A methionine on a loop of the target, an NADPH-dependent FMN reductase-like domain-containing protein from Bacteroidota, drew contacts from two helices of a 70-residue minibinder. Beyond it lay a hydrophobic patch, a strand with backbone available for hydrogen bonding, and several charged side chains.

Target sequence: MNIVVISGSARPQRRSHQVALEVQRRLSNRQHSCSLLDVKALNLPLLENTLAETANPSAVLKETSASIAACDALVVVSPEHNGSYSGALKNTMDYFYQEYSRKVFGLVAVSSGMLGGVNAARNMQHYALRLHGIVYPEFLLTPKVQTLFTDGQLTDEGYGQRLDKFLDGFLWLAEAIKGAKEQKEK

Starting binder: QRLLKFDENMSMEEAAEKALYFFQYHGGFSDEDFDYIVEVFDKYENGGYVSDEEREKLFEILLRLEQRYV

A model of the two together, with the target as the first chain:
Amino acid sequence: MNIVVISGSARPQRRSHQVALEVQRRLSNRQHSCSLLDVKALNLPLLENTLAETANPSAVLKETSASIAACDALVVVSPEHNGSYSGALKNTMDYFYQEYSRKVFGLVAVSSGMLGGVNAARNMQHYALRLHGIVYPEFLLTPKVQTLFTDGQLTDEGYGQRLDKFLDGFLWLAEAIKGAKEQKEK
Amino acid sequence: QRLLKFDENMSMEEAAEKALYFFQYHGGFSDEDFDYIVEVFDKYENGGYVSDEEREKLFEILLRLEQRYV
Repeated sequence: MNIVVISGSARPQRRSHQVALEVQRRLSNRQHSCSLLDVKALNLPLLENTLAETANPSAVLKETSASIAACDALVVVSPEHNGSYSGALKNTMDYFYQEYSRKVFGLVAVSSGMLGGVNAARNMQHYALRLHGIVYPEFLLTPKVQTLFTDGQLTDEGYGQRLDKFLDGFLWLAEAIKGAKEQKEK
Repeated sequence: QRLLKFDENMSMEEAAEKALYFFQYHGGFSDEDFDYIVEVFDKYENGGYVSDEEREKLFEILLRLEQRYV
């Protein structure tokens, strides 16, 4: 399958980016075409006009739109900021709308705290449903992220097993929806 | 006499792991239960004192959720 992983932090020492890279790595190891949509690298300005409202959109916006439109599923990775997902994620994703329709969403929340970003996860779920996404119902919650990686590598086995279980369920749903879309088109 | 709550040696860290399990794998939390769990842990992580009554209510919620999936 073609999968987009969104890394939702623009902060300088963004630990959630390590989680996004690990998700991308594991999906690629499962033989999926997996691209990274990095909100920090995109560096989109504060939203004034969406892609649809822009007469001559930049190459970056067109390429991002095409990537989302072509994917089978998305995994959204966000830190929890002030009880929600990050402002940078919101700003970037709000540039697009129709591209998300009927896409399968997997939701990964990241926190330095004990509850693993659960408020961000719930807010992302509401947001993905509002975008007409098909949301995999289990979250991946990431407590105490500062303890999980050493030299950019995931060293926590328990989290790694939870990540694999999350991806198994997410991919099962994404594959089922892809199959249903292909049958209906025939 | 104490019941299942006599295990007051459960740390807040252990309670958080139980809450994470239910948040991650089992939906259907009432808004009231969700808000209470989040508020107690937010208080705890900000250095606030979690009273015995608060711990008891937290553990009652977690035990009730655990029993629902048996």

All structures here, and all verdicts on binding, were computed rather than measured.

That methionine, Met114, was surrounded by the binder's Glu13 and Ala16 from helix 2 and Phe41, Tyr44 and Glu45 from helix 3. The binder's Leu20, Phe23 and Phe34 covered the patch around target Leu115 and Val118, while its Gln24 reached the strand at Leu141.

## Step 1: A hydroxyl at position 23

F23Y, in helix 2, scored far below the starting design. Phe23 had rested against the target's Leu115 and Val118, and the tyrosine variant could not be placed reliably. A hydroxyl may have been hard to accommodate among the existing neighbors, since burying one usually requires a hydrogen-bond partner. The start remained the running best.

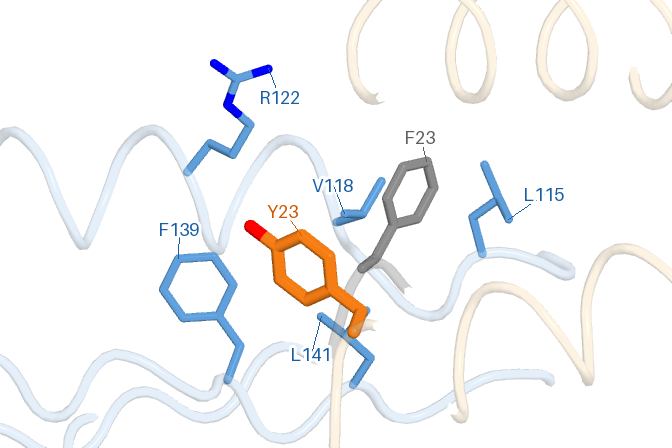
F23Y, with the old side chain in gray, the new one in orange, and target residues including Leu115 and Val118 in blue. Throughout, dashed lines are the polar contacts of just the one model drawn; only those that persist from model to model count as bonds in the text.

## Step 2: Serine, arginine and aspartate

E13S, L20R and F34D together were expected to reduce affinity sharply, and were dropped. No dependable model of the complex emerged. Leu20 had touched target Leu115, Leu141 and Pro143, and Phe34 had lain against Val118 and Arg122. Putting charges on this largely greasy surface was a likely problem, although Glu13, a contact for target Met114, was replaced too.

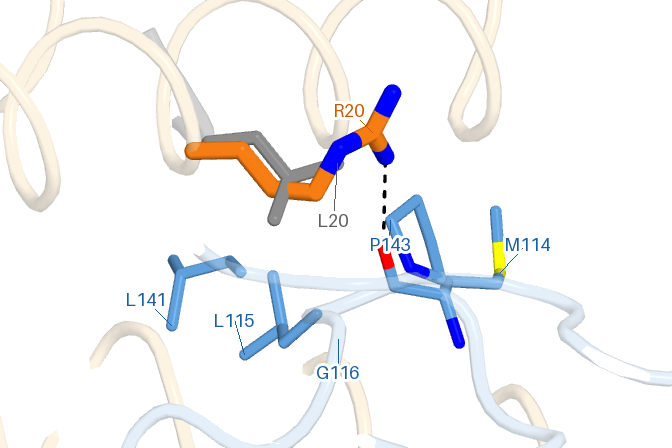
L20R beside the target's Leu115, Leu141 and Pro143.

## Step 3: Glycine and lysine

With A16G and I37K, the design was predicted to bind far worse and was discarded. Its position on the target became uncertain. Glycine removed the methyl group that had met target Met114 and may have loosened helix 2. Lysine put a charge in helix 3, where Ile37 had only grazed target Leu115. Either could have been responsible.

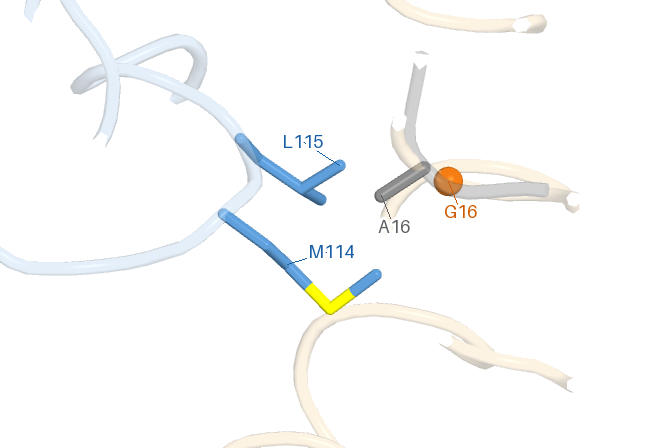
A16G near the target's Met114 and Leu115.

## Step 4: Positions 20, 23 and 34

The combination of L20M, F23Y and F34L was inferior by the score, so the start stayed in place. Met20 kept target Leu141 and Pro143 but lost Leu115. Tyr23 also left Leu115, lying against Val118, Arg122 and Phe139. Leu34 retained the old partners, and binder Asp35 gained a salt bridge to Arg122.

The setback was smaller than with F23Y alone, suggesting that tyrosine's cost depended on its neighbors.

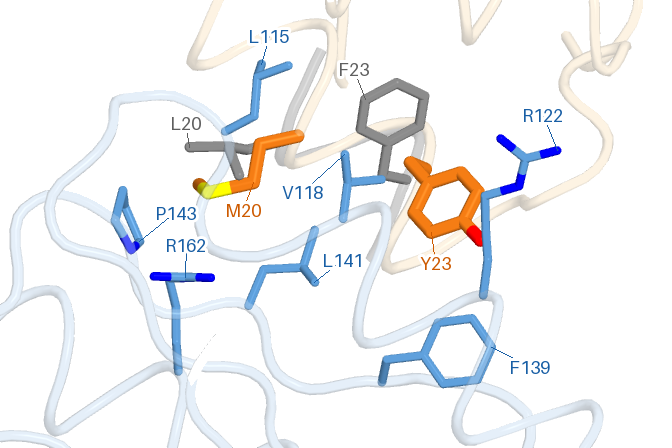
L20M and F23Y among target residues including Leu115, Val118, Phe139 and Leu141.

## Step 5: Along the strand

L20V, Q24E and Y25R were expected to enhance affinity, and all entered the running best. Glu24 kept glutamine's hydrogen bond to the backbone of target Leu141, added a backbone-to-backbone bond with Phe139, and turned a hydrogen bond to Arg162 into a salt bridge. Val20 held target Leu115 and Leu141 but gave up Pro143, while Arg25, in the following loop, kept target Glu138 and no longer leaned on Lys165.

Pairing an acid with Arg162 was a plausible source of the gain, though this step did not isolate it.

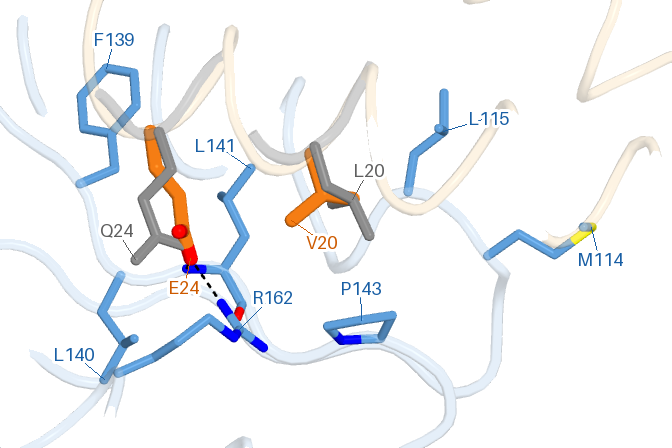
Q24E and L20V with the target's Leu115, Phe139, Leu141 and Arg162.

## Step 6: A ring at position 37

I37F scored about level with the running best and was not adopted. Like isoleucine, the ring only brushed target Leu115. A hydrogen bond appeared between binder His26 and target Gln125, without evident benefit.

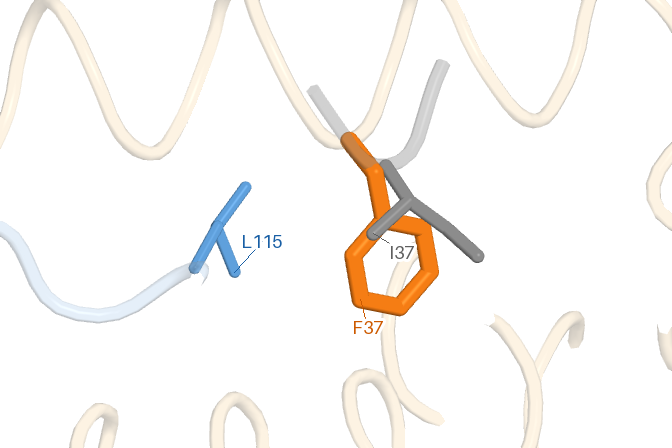
I37F and the target's Leu115.

## Step 7: Arginine to lysine

R25K left predicted binding essentially unchanged, so Arg25 stayed. Lysine formed a salt bridge with target Glu138, which arginine had simply rested against. Ion pairs compete with water, which may explain why this one added so little.

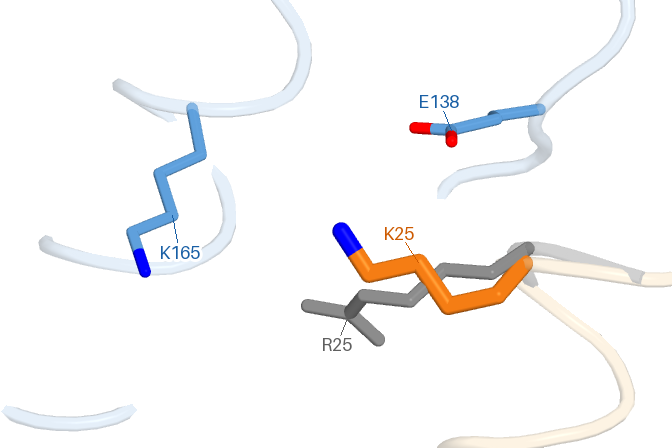
R25K near the target's Glu138 and Lys165.

## Step 8: Aspartate and leucine

The modelled interface deteriorated with E24D and F41L, and neither was kept. Asp24 preserved the hydrogen bonds and the salt bridge to target Arg162, but the shorter side chain lost its packing against Phe139, Leu140 and Leu141. Leu41 let go of target Met114. Elsewhere, binder Phe23 slipped off Leu115 and binder Val20 reached Pro143. Thinner packing at either changed position could explain the result.

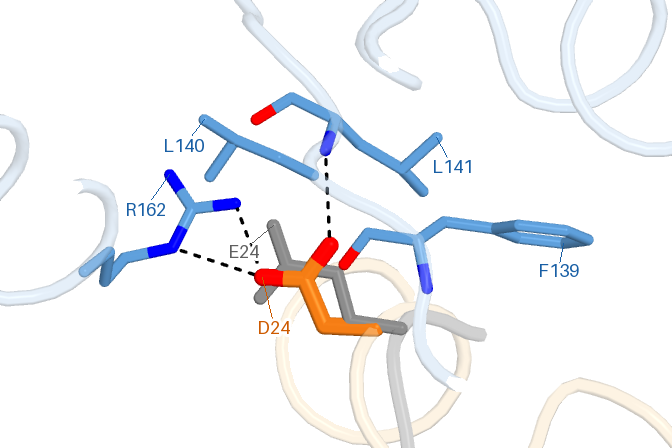
E24D with the target's Phe139, Leu140, Leu141 and Arg162.

## Step 9: Tryptophan at position 23

F23W was predicted to bind worse than the running best and was set aside. Tryptophan kept target Leu115 and Val118 and extended to Phe139 and Leu141, while binder Val20 gained Pro143. However, binder Glu24 stopped packing against Phe139. The larger ring may have made its new contacts at its neighbor's expense.

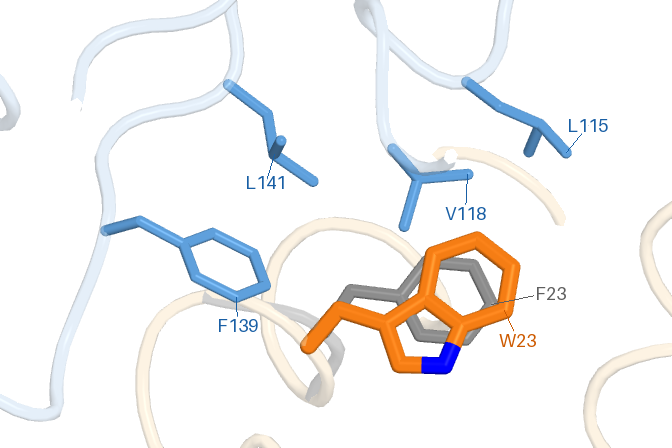
F23W among the target's Leu115, Val118, Phe139 and Leu141.

## Step 10: Alanines and a proline

F23A, R25P and V38A scored far below the running best and went no further. Ala23 barely reached the patch that phenylalanine had covered. Pro25 still touched target Glu138, while Ala38 lost valine's faint contacts with target Val118 and Asn119. Binder Ile37 settled against Leu115. Removing the ring probably left a gap, but the proline or the smaller residue at 38 could also have contributed.

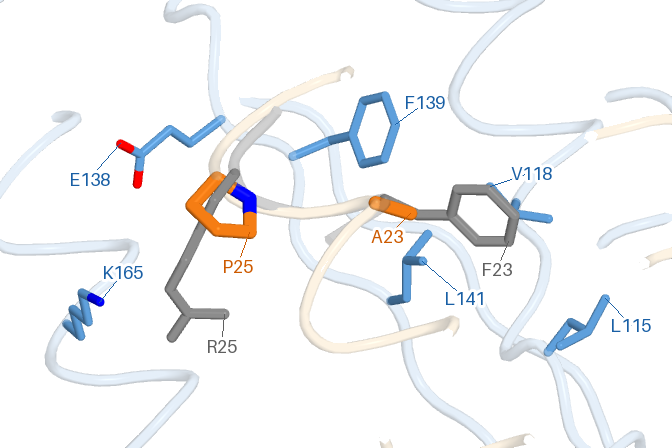
F23A and R25P with target residues including Leu115, Val118 and Glu138.

## Step 11: Positions 24, 25 and 41

E24Q and R25Y, both returns to starting residues, came with F41L, and the set was expected to reduce affinity. Gln24 traded the salt bridge to target Arg162 for a hydrogen bond and lost the backbone bond to Phe139. Tyr25 regained target Lys165. This time Leu41 held both target Met114 and Leu115, but binder Glu13 lost the former and Phe23 the latter.

The result fitted a preference for glutamate at 24, although F41L was shared with step 8 and might have hurt in both. The running best stood.

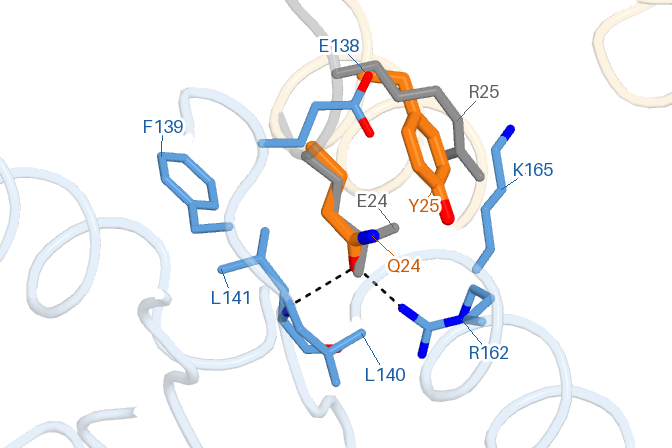
E24Q and R25Y beside the target's Glu138, Phe139, Arg162 and Lys165.

## Step 12: A ring at position 13

E13F made no appreciable difference to the score, and Glu13 remained. Phenylalanine often pairs well with methionine, but here it merely skimmed target Met114, against which glutamate had packed.

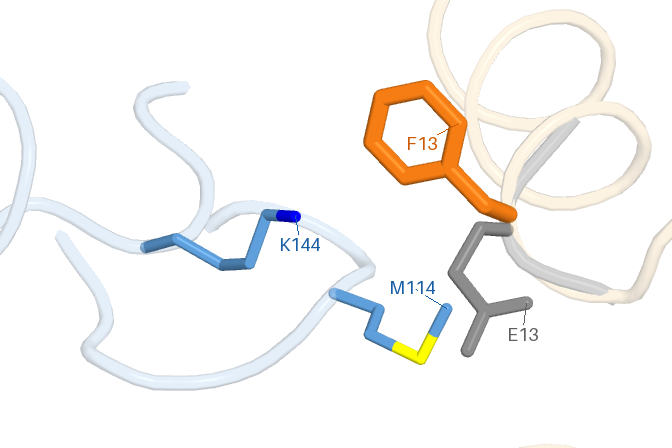
E13F near the target's Met114 and Lys144.

## Step 13: Proline and isoleucine

The modelled interface improved with H26P and V38I, and both were carried forward. His26, in the binder's loop, had lacked a consistent partner, whereas Pro26 sat against target Phe139. Ile38 lightly touched target Leu115, Val118 and Asn119, just as valine had. Proline packs well on aromatic rings and can stiffen a loop, making it the likelier contributor, though neither change was tested alone.

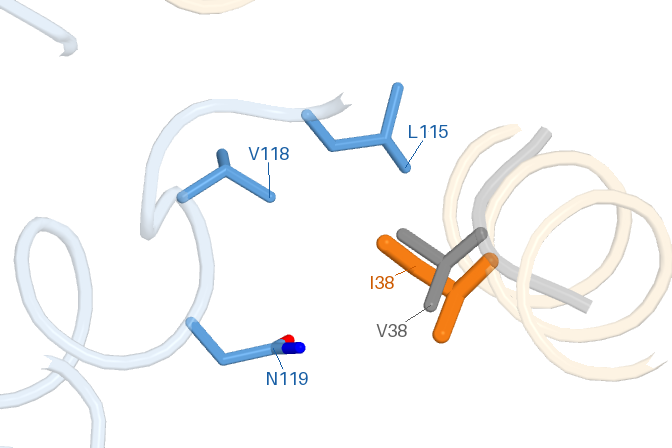
V38I with the target's Leu115, Val118 and Asn119.

## Step 14: An acid in the loop

F29E was predicted to bind better and joined the running best. Phe29 had made only glancing contact with target Arg122, and glutamate formed a salt bridge with it. As this change came alone, the gain belonged to it, probably through charge pairing. Binder Phe23 lost contact with Leu115 here too, so that loss did not always signal a setback.

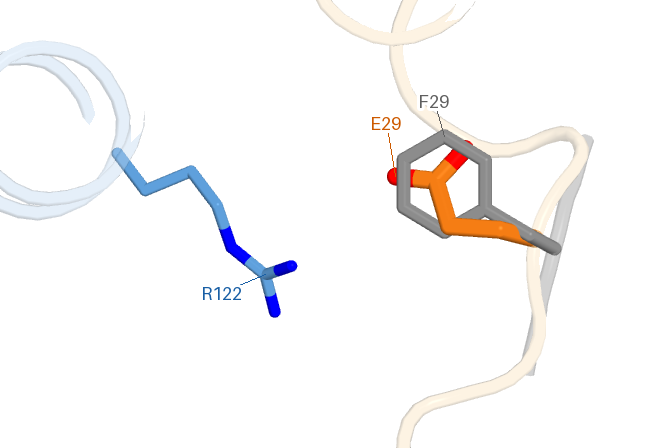
F29E and the target's Arg122.

## Step 15: Aspartate to glutamate

D42E, in helix 3, was comparable by the score and was not retained. Neither acid made lasting contact with the target, so the extra length apparently had nothing to act on.

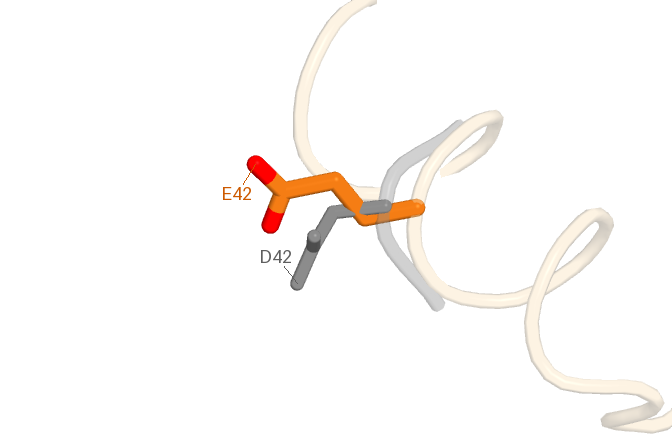
D42E, with no target residue near enough to be shown.

## What the target wants

The overall best was the design from step 14, carrying L20V, Q24E, Y25R, H26P, F29E and V38I. It scored far above the start, and its interface was modelled with confidence.

Final binder: QRLLKFDENMSMEEAAEKAVYFFERPGGESDEDFDYIIEVFDKYENGGYVSDEEREKLFEILLRLEQRYV

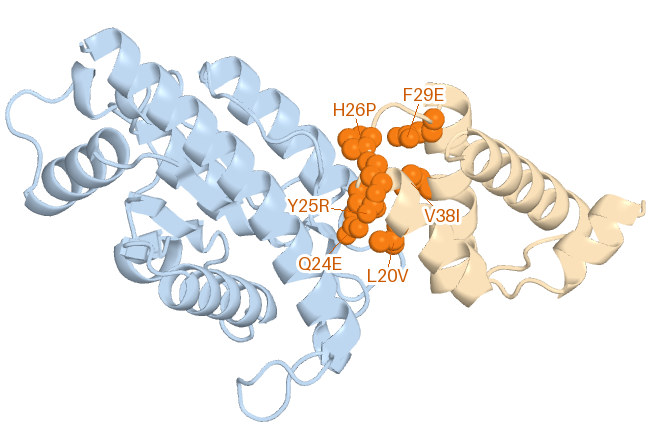
The final complex, with the target in pale blue, the binder in pale orange and side chains that differ from the start as orange spheres.

The predictions favored a hydrophobic center of well-fitted side chains: binder Val20, Phe23 and Phe34 over target Leu115, Val118 and Leu141, with binder Ala16, Phe41 and Tyr44 around Met114 and binder Glu45 bonded to its backbone. At position 23, phenylalanine was preferred to both tyrosine and tryptophan.

Around that center, they favored glutamates facing the target's arginines, Glu29 for Arg122 and Glu24 for Arg162, with Glu24 also bonding to the strand's backbone. Proline at 26 appeared to suit target Phe139. Of these three, only Glu29 was tested on its own.

Single swaps at binder positions 13, 25, 37 and 42 made little difference. The predictions disfavored combinations that put charges at 20 and 34, paired glycine at 16 with lysine at 37, stripped the ring from 23, or shortened the side chains at 24 and 41.